Researcher: The target is the crossover junction endodeoxyribonuclease RusA: MEVWMPWPPSTNRIWRNVGKRTLLSKEARLFRNRARGELLAQGAANRQLAGRVAVEVVLYPKNGRAFDIDNKLKALLDALTFSRVWLDDGQVDEIRVVRGPQQEEARARVTIMEMAGGEHGHGTGEADGGGDDDA

The starting binder is a nanobody, numbered sequentially along its chain: QVQLQESGGGLVQAGGSLRLSCAASGSDISRYSFGWYRQAPGKEREQVAGILVLGATGYADSVKGRFTISRDNDTVYLQMNSLKPEDTAVYYCAARLPPPPPDPPDIIYWGQGTQVTVSS

This is the structural model for those sequences.
């Protein structure tokens, strides 16, 4: 599965001080909401991938200013989990992130490969509705 | 526009090793991800390993720690160690080029397969 995501905030910009309070930044809120909308429009939201996954991220900056590529991952992975693309980012066995060429609009391209396995009830033909209802 | 040819299958004793190769030819091979699939008699075809364009890999639980997928340009390998009789199957190489959403389903090319037989 390959999706486009908006440019994420850096991890150190997720929080903002307003007077003596620390709040979730406006950038982080706007990013999360936009990412959910775009993932839904791309048919990726609510896919609820349950197997082990490998992930590749290409970051396309809008300018030549320095940024730490590892600081972009947390917001992207959290948005994928929040949007129920998968169940939990603990499913990720390997992730690679690279700096892509500069573009007019900063964005991220995310590729997700799910491996079948570790899922209960599969291999008995169609799972009936009772097969995975254990809570 | 992608052609895949597997090689390296054969008969091996349990506990032995084999290395499968998949030679890919065609246009834009560098943009494809690859996978190894297997199908035993009377069973559904299953993916055992995959490798993405930047080199991220994934494995089925049944082969994790024993099998290693790797890629050198247009050739994809599957190193199979500590082979068991239950690994007996026809092994297929596959190449995948997903279109951008919301476009049609992924394009998948298949090789013809190579037989792996593990004797006890």
């Amino acid at each position: 599965m390959e999706v486009w995501m908006p440019w994420p905030p850096s991890t150190n910009r997720i929080w903002r001080n307003v007077g003596k309070r620390t709040l979730l930044s406006k950038e982080a809120r706007l990013f999360r909401n936009r990412a959910r909308g775009e993932l839904l429009a791309q048919g990726a939201a609510n896919r609820q991938l349950a197997g082990r996954v490998a992930v590749e991220v290409v970051l396309y900056p809008k300018n030549g200013r320095a940024f730490d590529i590892d600081n972009k991952l947390k917001a992207l992975l959290d948005a994928l989990t929040f949007s129920r693309v998968w169940l939990d980012d603990g499913q990720v066995d390997e992730i690679r992130v690279v700096r892509g060429p500069q573009q007019e609009e900063a964005r991220a391209r995310v590729t997700i490969m799910e491996m079948a396995g570790g899922e209960h009830g599969h291999g008995t033909g169609e799972a009936d509705g009772g097969g995975d209802d254990d809570a | 526009q992608v052609q895949l040819q597997e090689s390296g299958g054969g008969l091996v004793q349990a506990g032995g090793s084999l290395r499968l190769s998949c030679a890919a030819s065609g246009s834009d091979i560098s943009r494809y991800s690859f996978g190894w699939y297997r199908q035993a008699p009377g069973k559904e075809r299953e993916q055992v390993a995959g490798i993405l364009v930047l080199g991220a890999t994934g494995y089925a639980d049944s082969v994790k720690g024993r099998f290693t997928i790797s890629r050198d340009n247009d050739t994809v390998y599957l190193q199979m160690n500590s082979l068991k009789p239950e690994d007996t199957a026809v092994y297929y190489c596959a190449a995948r080029l997903p279109p951008p959403p919301p476009d049609p389903p992924d394009i998948i090319y298949w090789g013809q397969g190579t037989q792996v037989t593990v004797s006890s």

Modeller: All structures and binding outcomes here are computed predictions, not measurements.

Researcher: What does L52Y/A56L do? In the binder's CDR2, L52 rests against target A54, E56, T111 and M113. A56 lies against target E56, E94 and R96, its backbone hydrogen-bonding to E56.

Modeller: The variant is predicted to bind much worse than the starting design. It has no reliable pose, so its contacts are unknown. Both side chains grow and may crowd the target's strands.

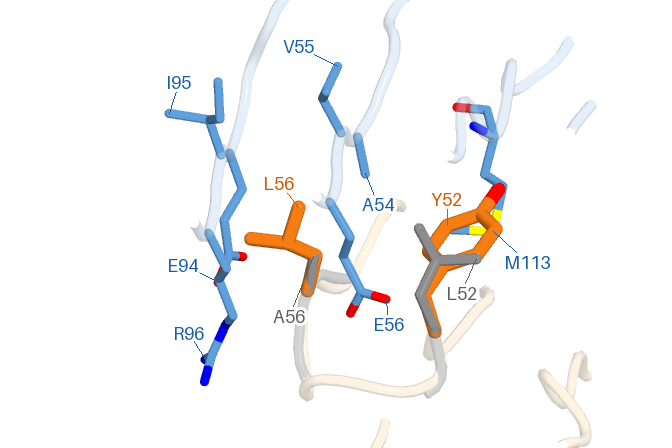
L52Y/A56L overlaid on the earlier pose near target E56, R96 and M113, with old side chains gray, new ones orange and target residues blue. These views use one predicted model apiece and draw its polar contacts as dashes; some don't hold up in repeat predictions, and the text doesn't count them.

Researcher: And G50H/L54F/Y59H in CDR2? G50 grazes target M113 and M115, and Y59 grazes M115. L54 contacts target E56 and V98, with backbone hydrogen bonds to E56 and R96.

Modeller: This is a far poorer predicted binder, with no dependable placement. Rings at 50 and 54 may not fit, though the three substitutions cannot be separated.

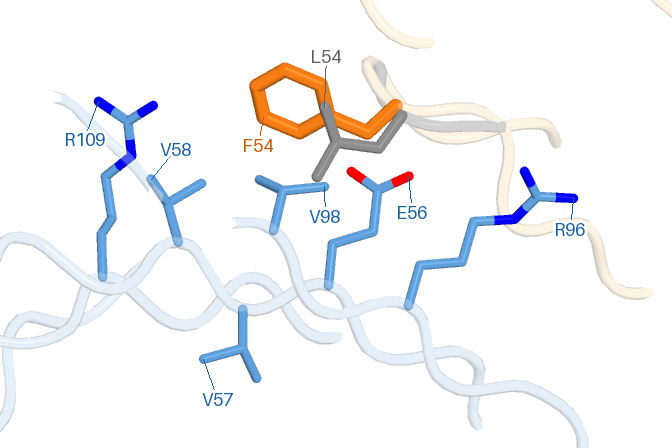
L54F overlaid on the earlier pose beside target E56, R96 and V98.

Researcher: What about G55A/Y59M? The backbone of binder G55 hydrogen-bonds to target E56 and R96, while Y59 has its light touch on M115.

Modeller: It is much less likely to bind, by the model. Those contacts survive, but the pose shifts. The turn may need glycine's flexibility, or tyrosine may support the fold; the contacts don't settle it.

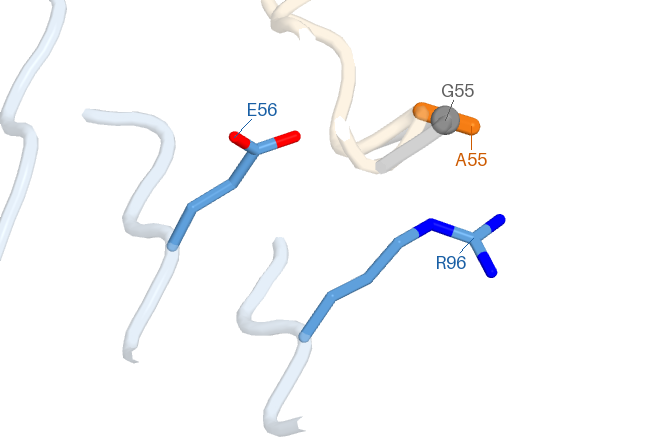
G55A beside target E56 and R96.

Researcher: How does P99R/P101A/P102G fare in CDR3? P101 sits against target E2 and Q42; the other two prolines have no lasting contact.

Modeller: It is predicted to bind better and becomes the best design so far. R99 and A101 form backbone-to-backbone hydrogen bonds with target E2, G102 forms one with Q42, and A101 nestles against M1 and A44. Proline is rigid and lacks an amide hydrogen, so replacing these three probably frees the loop to pair with the target's backbone.

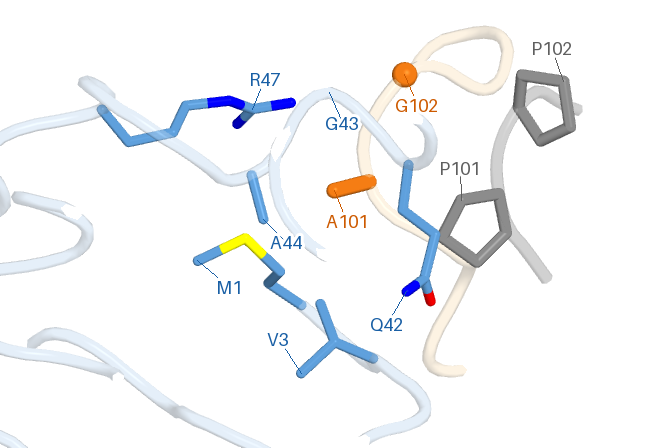
P101A/P102G near target M1, Q42 and A44, with the old binder overlaid on the new pose.

Researcher: Building on that, what of Y59N/A101I? Binder Y59 skims target M115, and A101 has those contacts with M1, A44 and E2.

Modeller: Predicted binding is far worse. N59 still skims M115, and I101 touches target M1, Q42, G43 and A44, but the backbone bonds from 101 to E2 and from G102 to Q42 disappear. The branched side chain may push the loop out of register, though losing tyrosine could also matter.

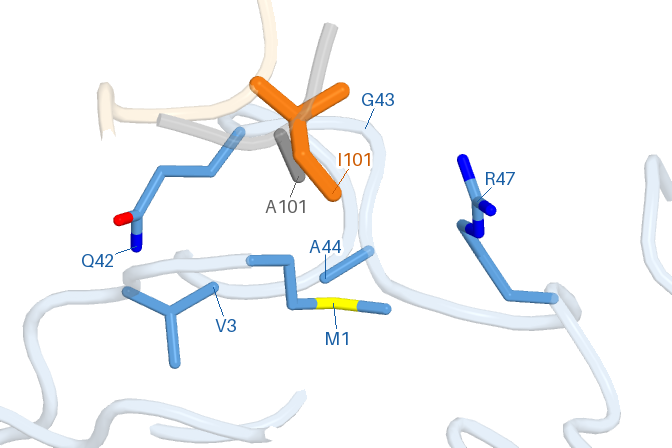
A101I among target M1, Q42, G43 and A44.

Researcher: And V53H/A56Q/T57R? The backbones of binder V53 and A56 bond to target E56, with A56 also against E94 and R96. T57 hydrogen-bonds to target E94 through backbone and side chain.

Modeller: The model makes this much less likely to bind than the best design so far, and cannot place it reliably. Arginine might seem to suit a glutamate, but it sacrifices threonine's short-range hydroxyl bond, and glutamine may be too long at 56.

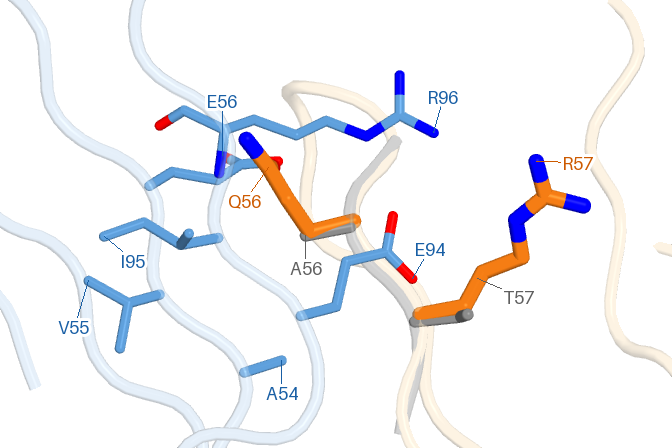
A56Q/T57R overlaid on the earlier pose near target E56, E94 and R96.

Researcher: What happens with G55P/G58V? Binder G55 bonds through its backbone to target E56 and R96; G58 brushes target A54, M113 and M115.

Modeller: The result is a much poorer predicted binder with an uncertain pose. Proline removes an amide hydrogen and restricts the turn, which plausibly disrupts those bonds. Valine may add crowding.

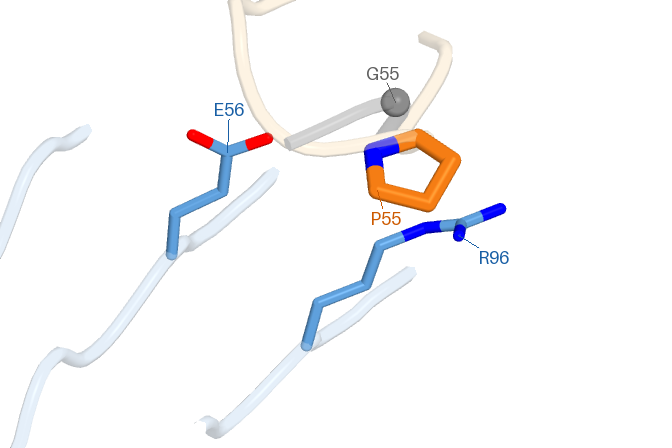
G55P overlaid on the earlier pose beside target E56 and R96.

Researcher: What about L54H/A56E? Binder L54 leans on target E56 and V98, and A56 on E56, E94 and R96. Both contribute backbone hydrogen bonds.

Modeller: It is predicted to bind far worse, and no convincing pose emerges. The new glutamate would sit by two target glutamates, whose repulsion may outweigh any attraction to R96. Histidine also offers target V98 a less hydrophobic partner.

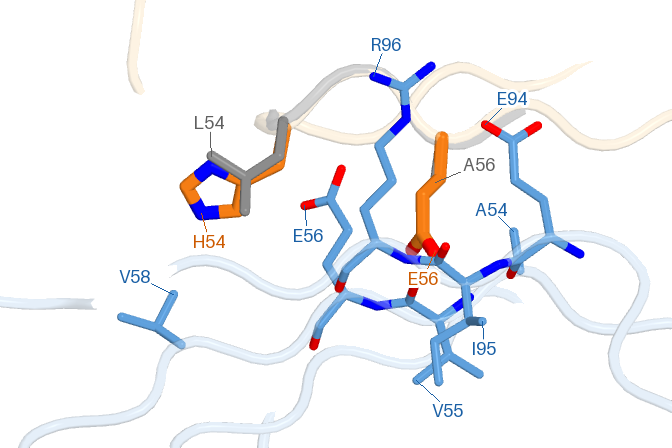
L54H/A56E overlaid on the earlier pose near target E56, E94 and R96.

Researcher: And G50M/P98I? Binder G50 only just reaches target M113 and M115, while P98 in CDR3 rests on T111.

Modeller: By the model, binding is much less likely, and the placement is unresolved. Methionine may need room that glycine's site lacks, but isoleucine's share is unknown.

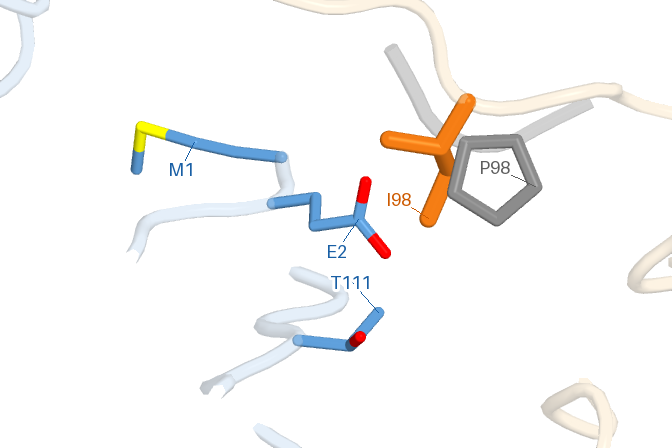
P98I overlaid on the earlier pose near target M1, E2 and T111.

Researcher: How about A56L/G58I? Binder A56 sits against target E56, E94 and R96, bonding to E56, and G58 grazes target A54, M113 and M115.

Modeller: That gives a far poorer predicted binder. Both new side chains touch more of the target, and binder D61 gains a salt bridge to target R52. However, the pose shifts, breaking the backbone bonds from binder 56 to E56 and G55 to R96. Binder K64 loses its salt bridge to target D93, and L52 leaves T111. Extra bulk seems to displace the loop from its polar partners.

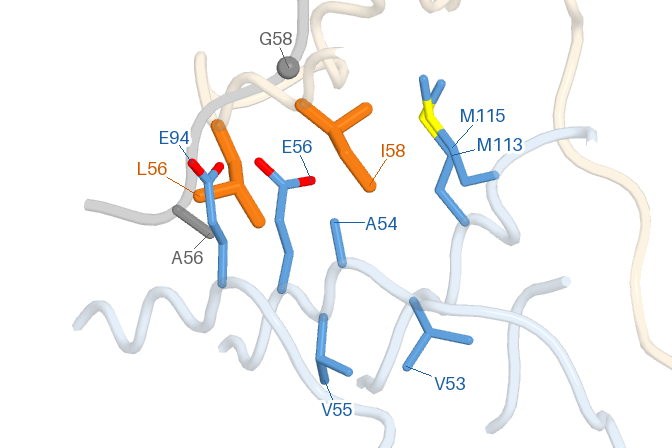
A56L/G58I against target A54, E56, E94, M113 and M115.

Researcher: What does V53F/T57Y do? Binder V53 has its backbone bond to target E56, and T57 its hydrogen bonds to E94.

Modeller: It is predicted to bind much worse, without a trustworthy pose. Tyrosine keeps a hydroxyl but probably holds it too far out to replace threonine's. The ring at 53 may also interfere.

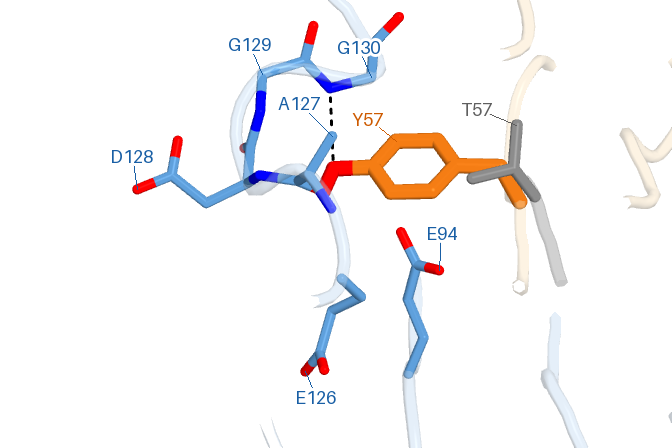
T57Y with target E94 and the stretch from E126 to G130.

Researcher: And L52F/A56S? Binder L52 covers target A54, E56, T111 and M113, while A56 fits against E56, E94 and R96.

Modeller: This variant is far less likely to bind, by the model, and its pose is unsettled. Serine is a modest change, which makes the rigid ring at 52 a suspect, but neither substitution appears alone.

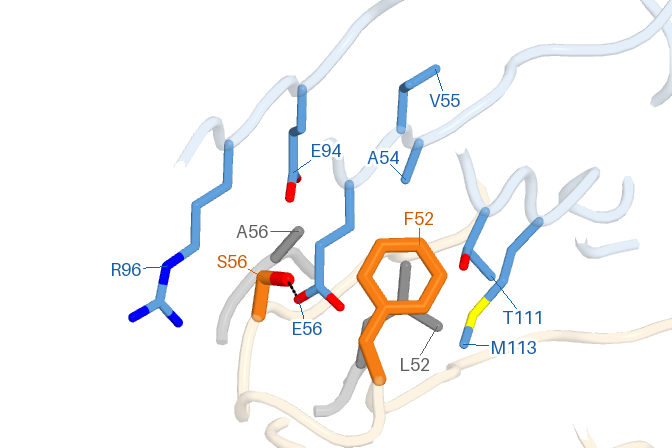
L52F/A56S near target A54, E56, E94, R96 and M113.

Researcher: What about L52E/P100Q? Binder L52 occupies that same patch, and P100 lightly touches target E2.

Modeller: Predicted binding is much worse, with no clear placement. Glutamate would bring a charge onto a largely nonpolar patch beside target E56, which is likely costly. Losing P100 might also loosen CDR3.

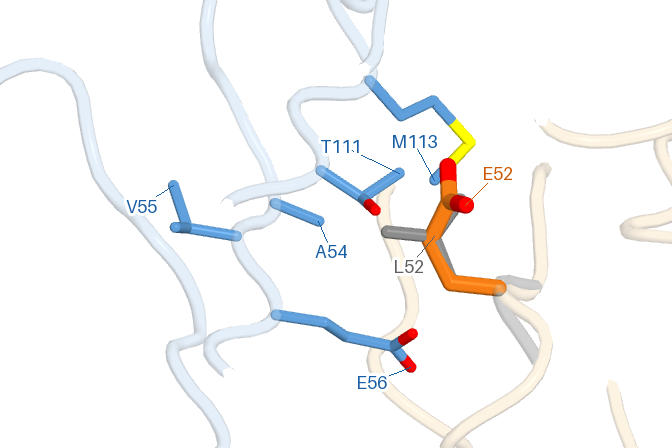
L52E overlaid on the earlier pose near target A54, E56, T111 and M113.

Researcher: How does I29L/V53P fare? I29 in CDR1 has no persistent target contact, and binder V53 bonds through its backbone to target E56.

Modeller: It is a better predicted binder and becomes the best design so far. L29 still makes no steady contact, P53 merely brushes E56, and binder L52 loses its contact with T111. The contacts don't explain the gain; proline may stiffen CDR2 in a useful shape, or leucine may improve internal packing.

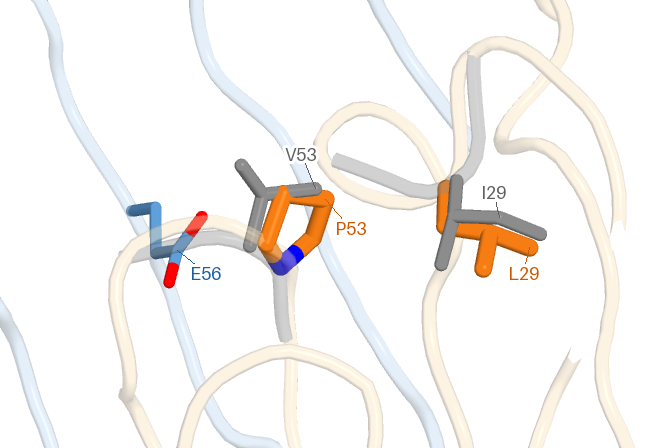
I29L/V53P with target E56.

Researcher: On that design, what about P98V/P105D in CDR3? P98 rests on target T111, and P105 has no regular contact.

Modeller: It is more likely to bind, by the model, and both substitutions are kept. V98 still rests on T111 and D105 has no steady partner, so the cause is unclear. The loop may settle more easily with fewer prolines.

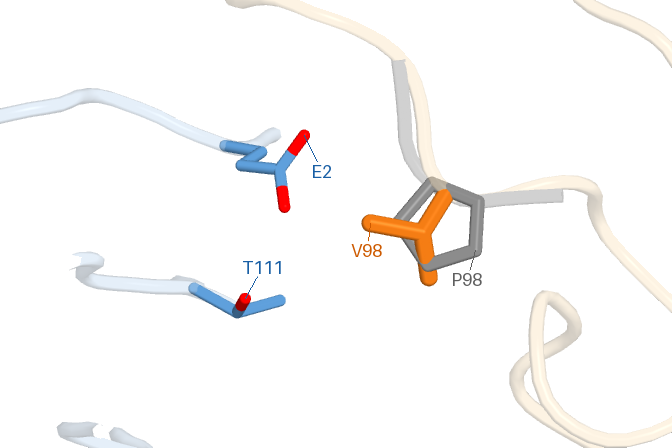
P98V beside target E2 and T111.

Researcher: Which design is best overall?

Modeller: The one from that round, carrying I29L/V53P/P98V/P99R/P101A/P102G/P105D. It is predicted to bind far better than the start, with a confidently modelled interface: QVQLQESGGGLVQAGGSLRLSCAASGSDLSRYSFGWYRQAPGKEREQVAGILPLGATGYADSVKGRFTISRDNDTVYLQMNSLKPEDTAVYYCAARLVRPAGDPDDIIYWGQGTQVTVSS

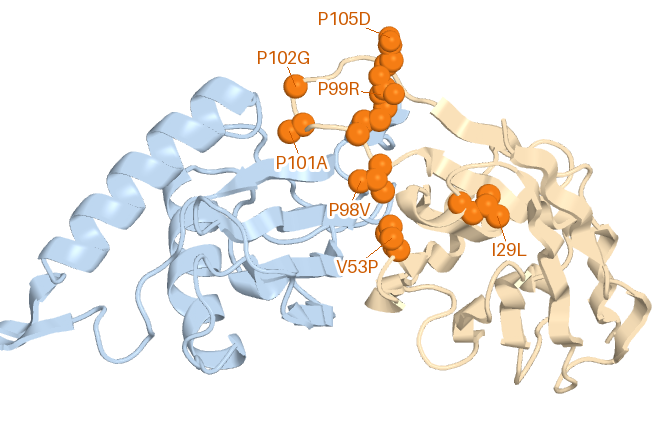
The final complex, with the target pale blue, the binder pale orange and side chains that differ from the start as orange spheres.

Researcher: What does this target want from a binder?

Modeller: The predictions favor a compact CDR2 hydrogen-bonded to target E56, E94 and R96. That means leucines at binder 52 and 54 for packing, glycine at 55, alanine at 56 and threonine at 57, with proline accepted at 53. From the framework, Q47 rests on target M115 and K64 pairs with D93.

In CDR3, they favor valine at 98 against target T111, an available backbone at 99, and small residues at 101 and 102, allowing backbone pairing with target E2 and Q42.

They disfavor added bulk at binder 50, 55 to 58 and 101, rings or acids at 52, rings at 53 and 54, and replacing Y59. Because substitutions came in groups, these single-position preferences are inferences.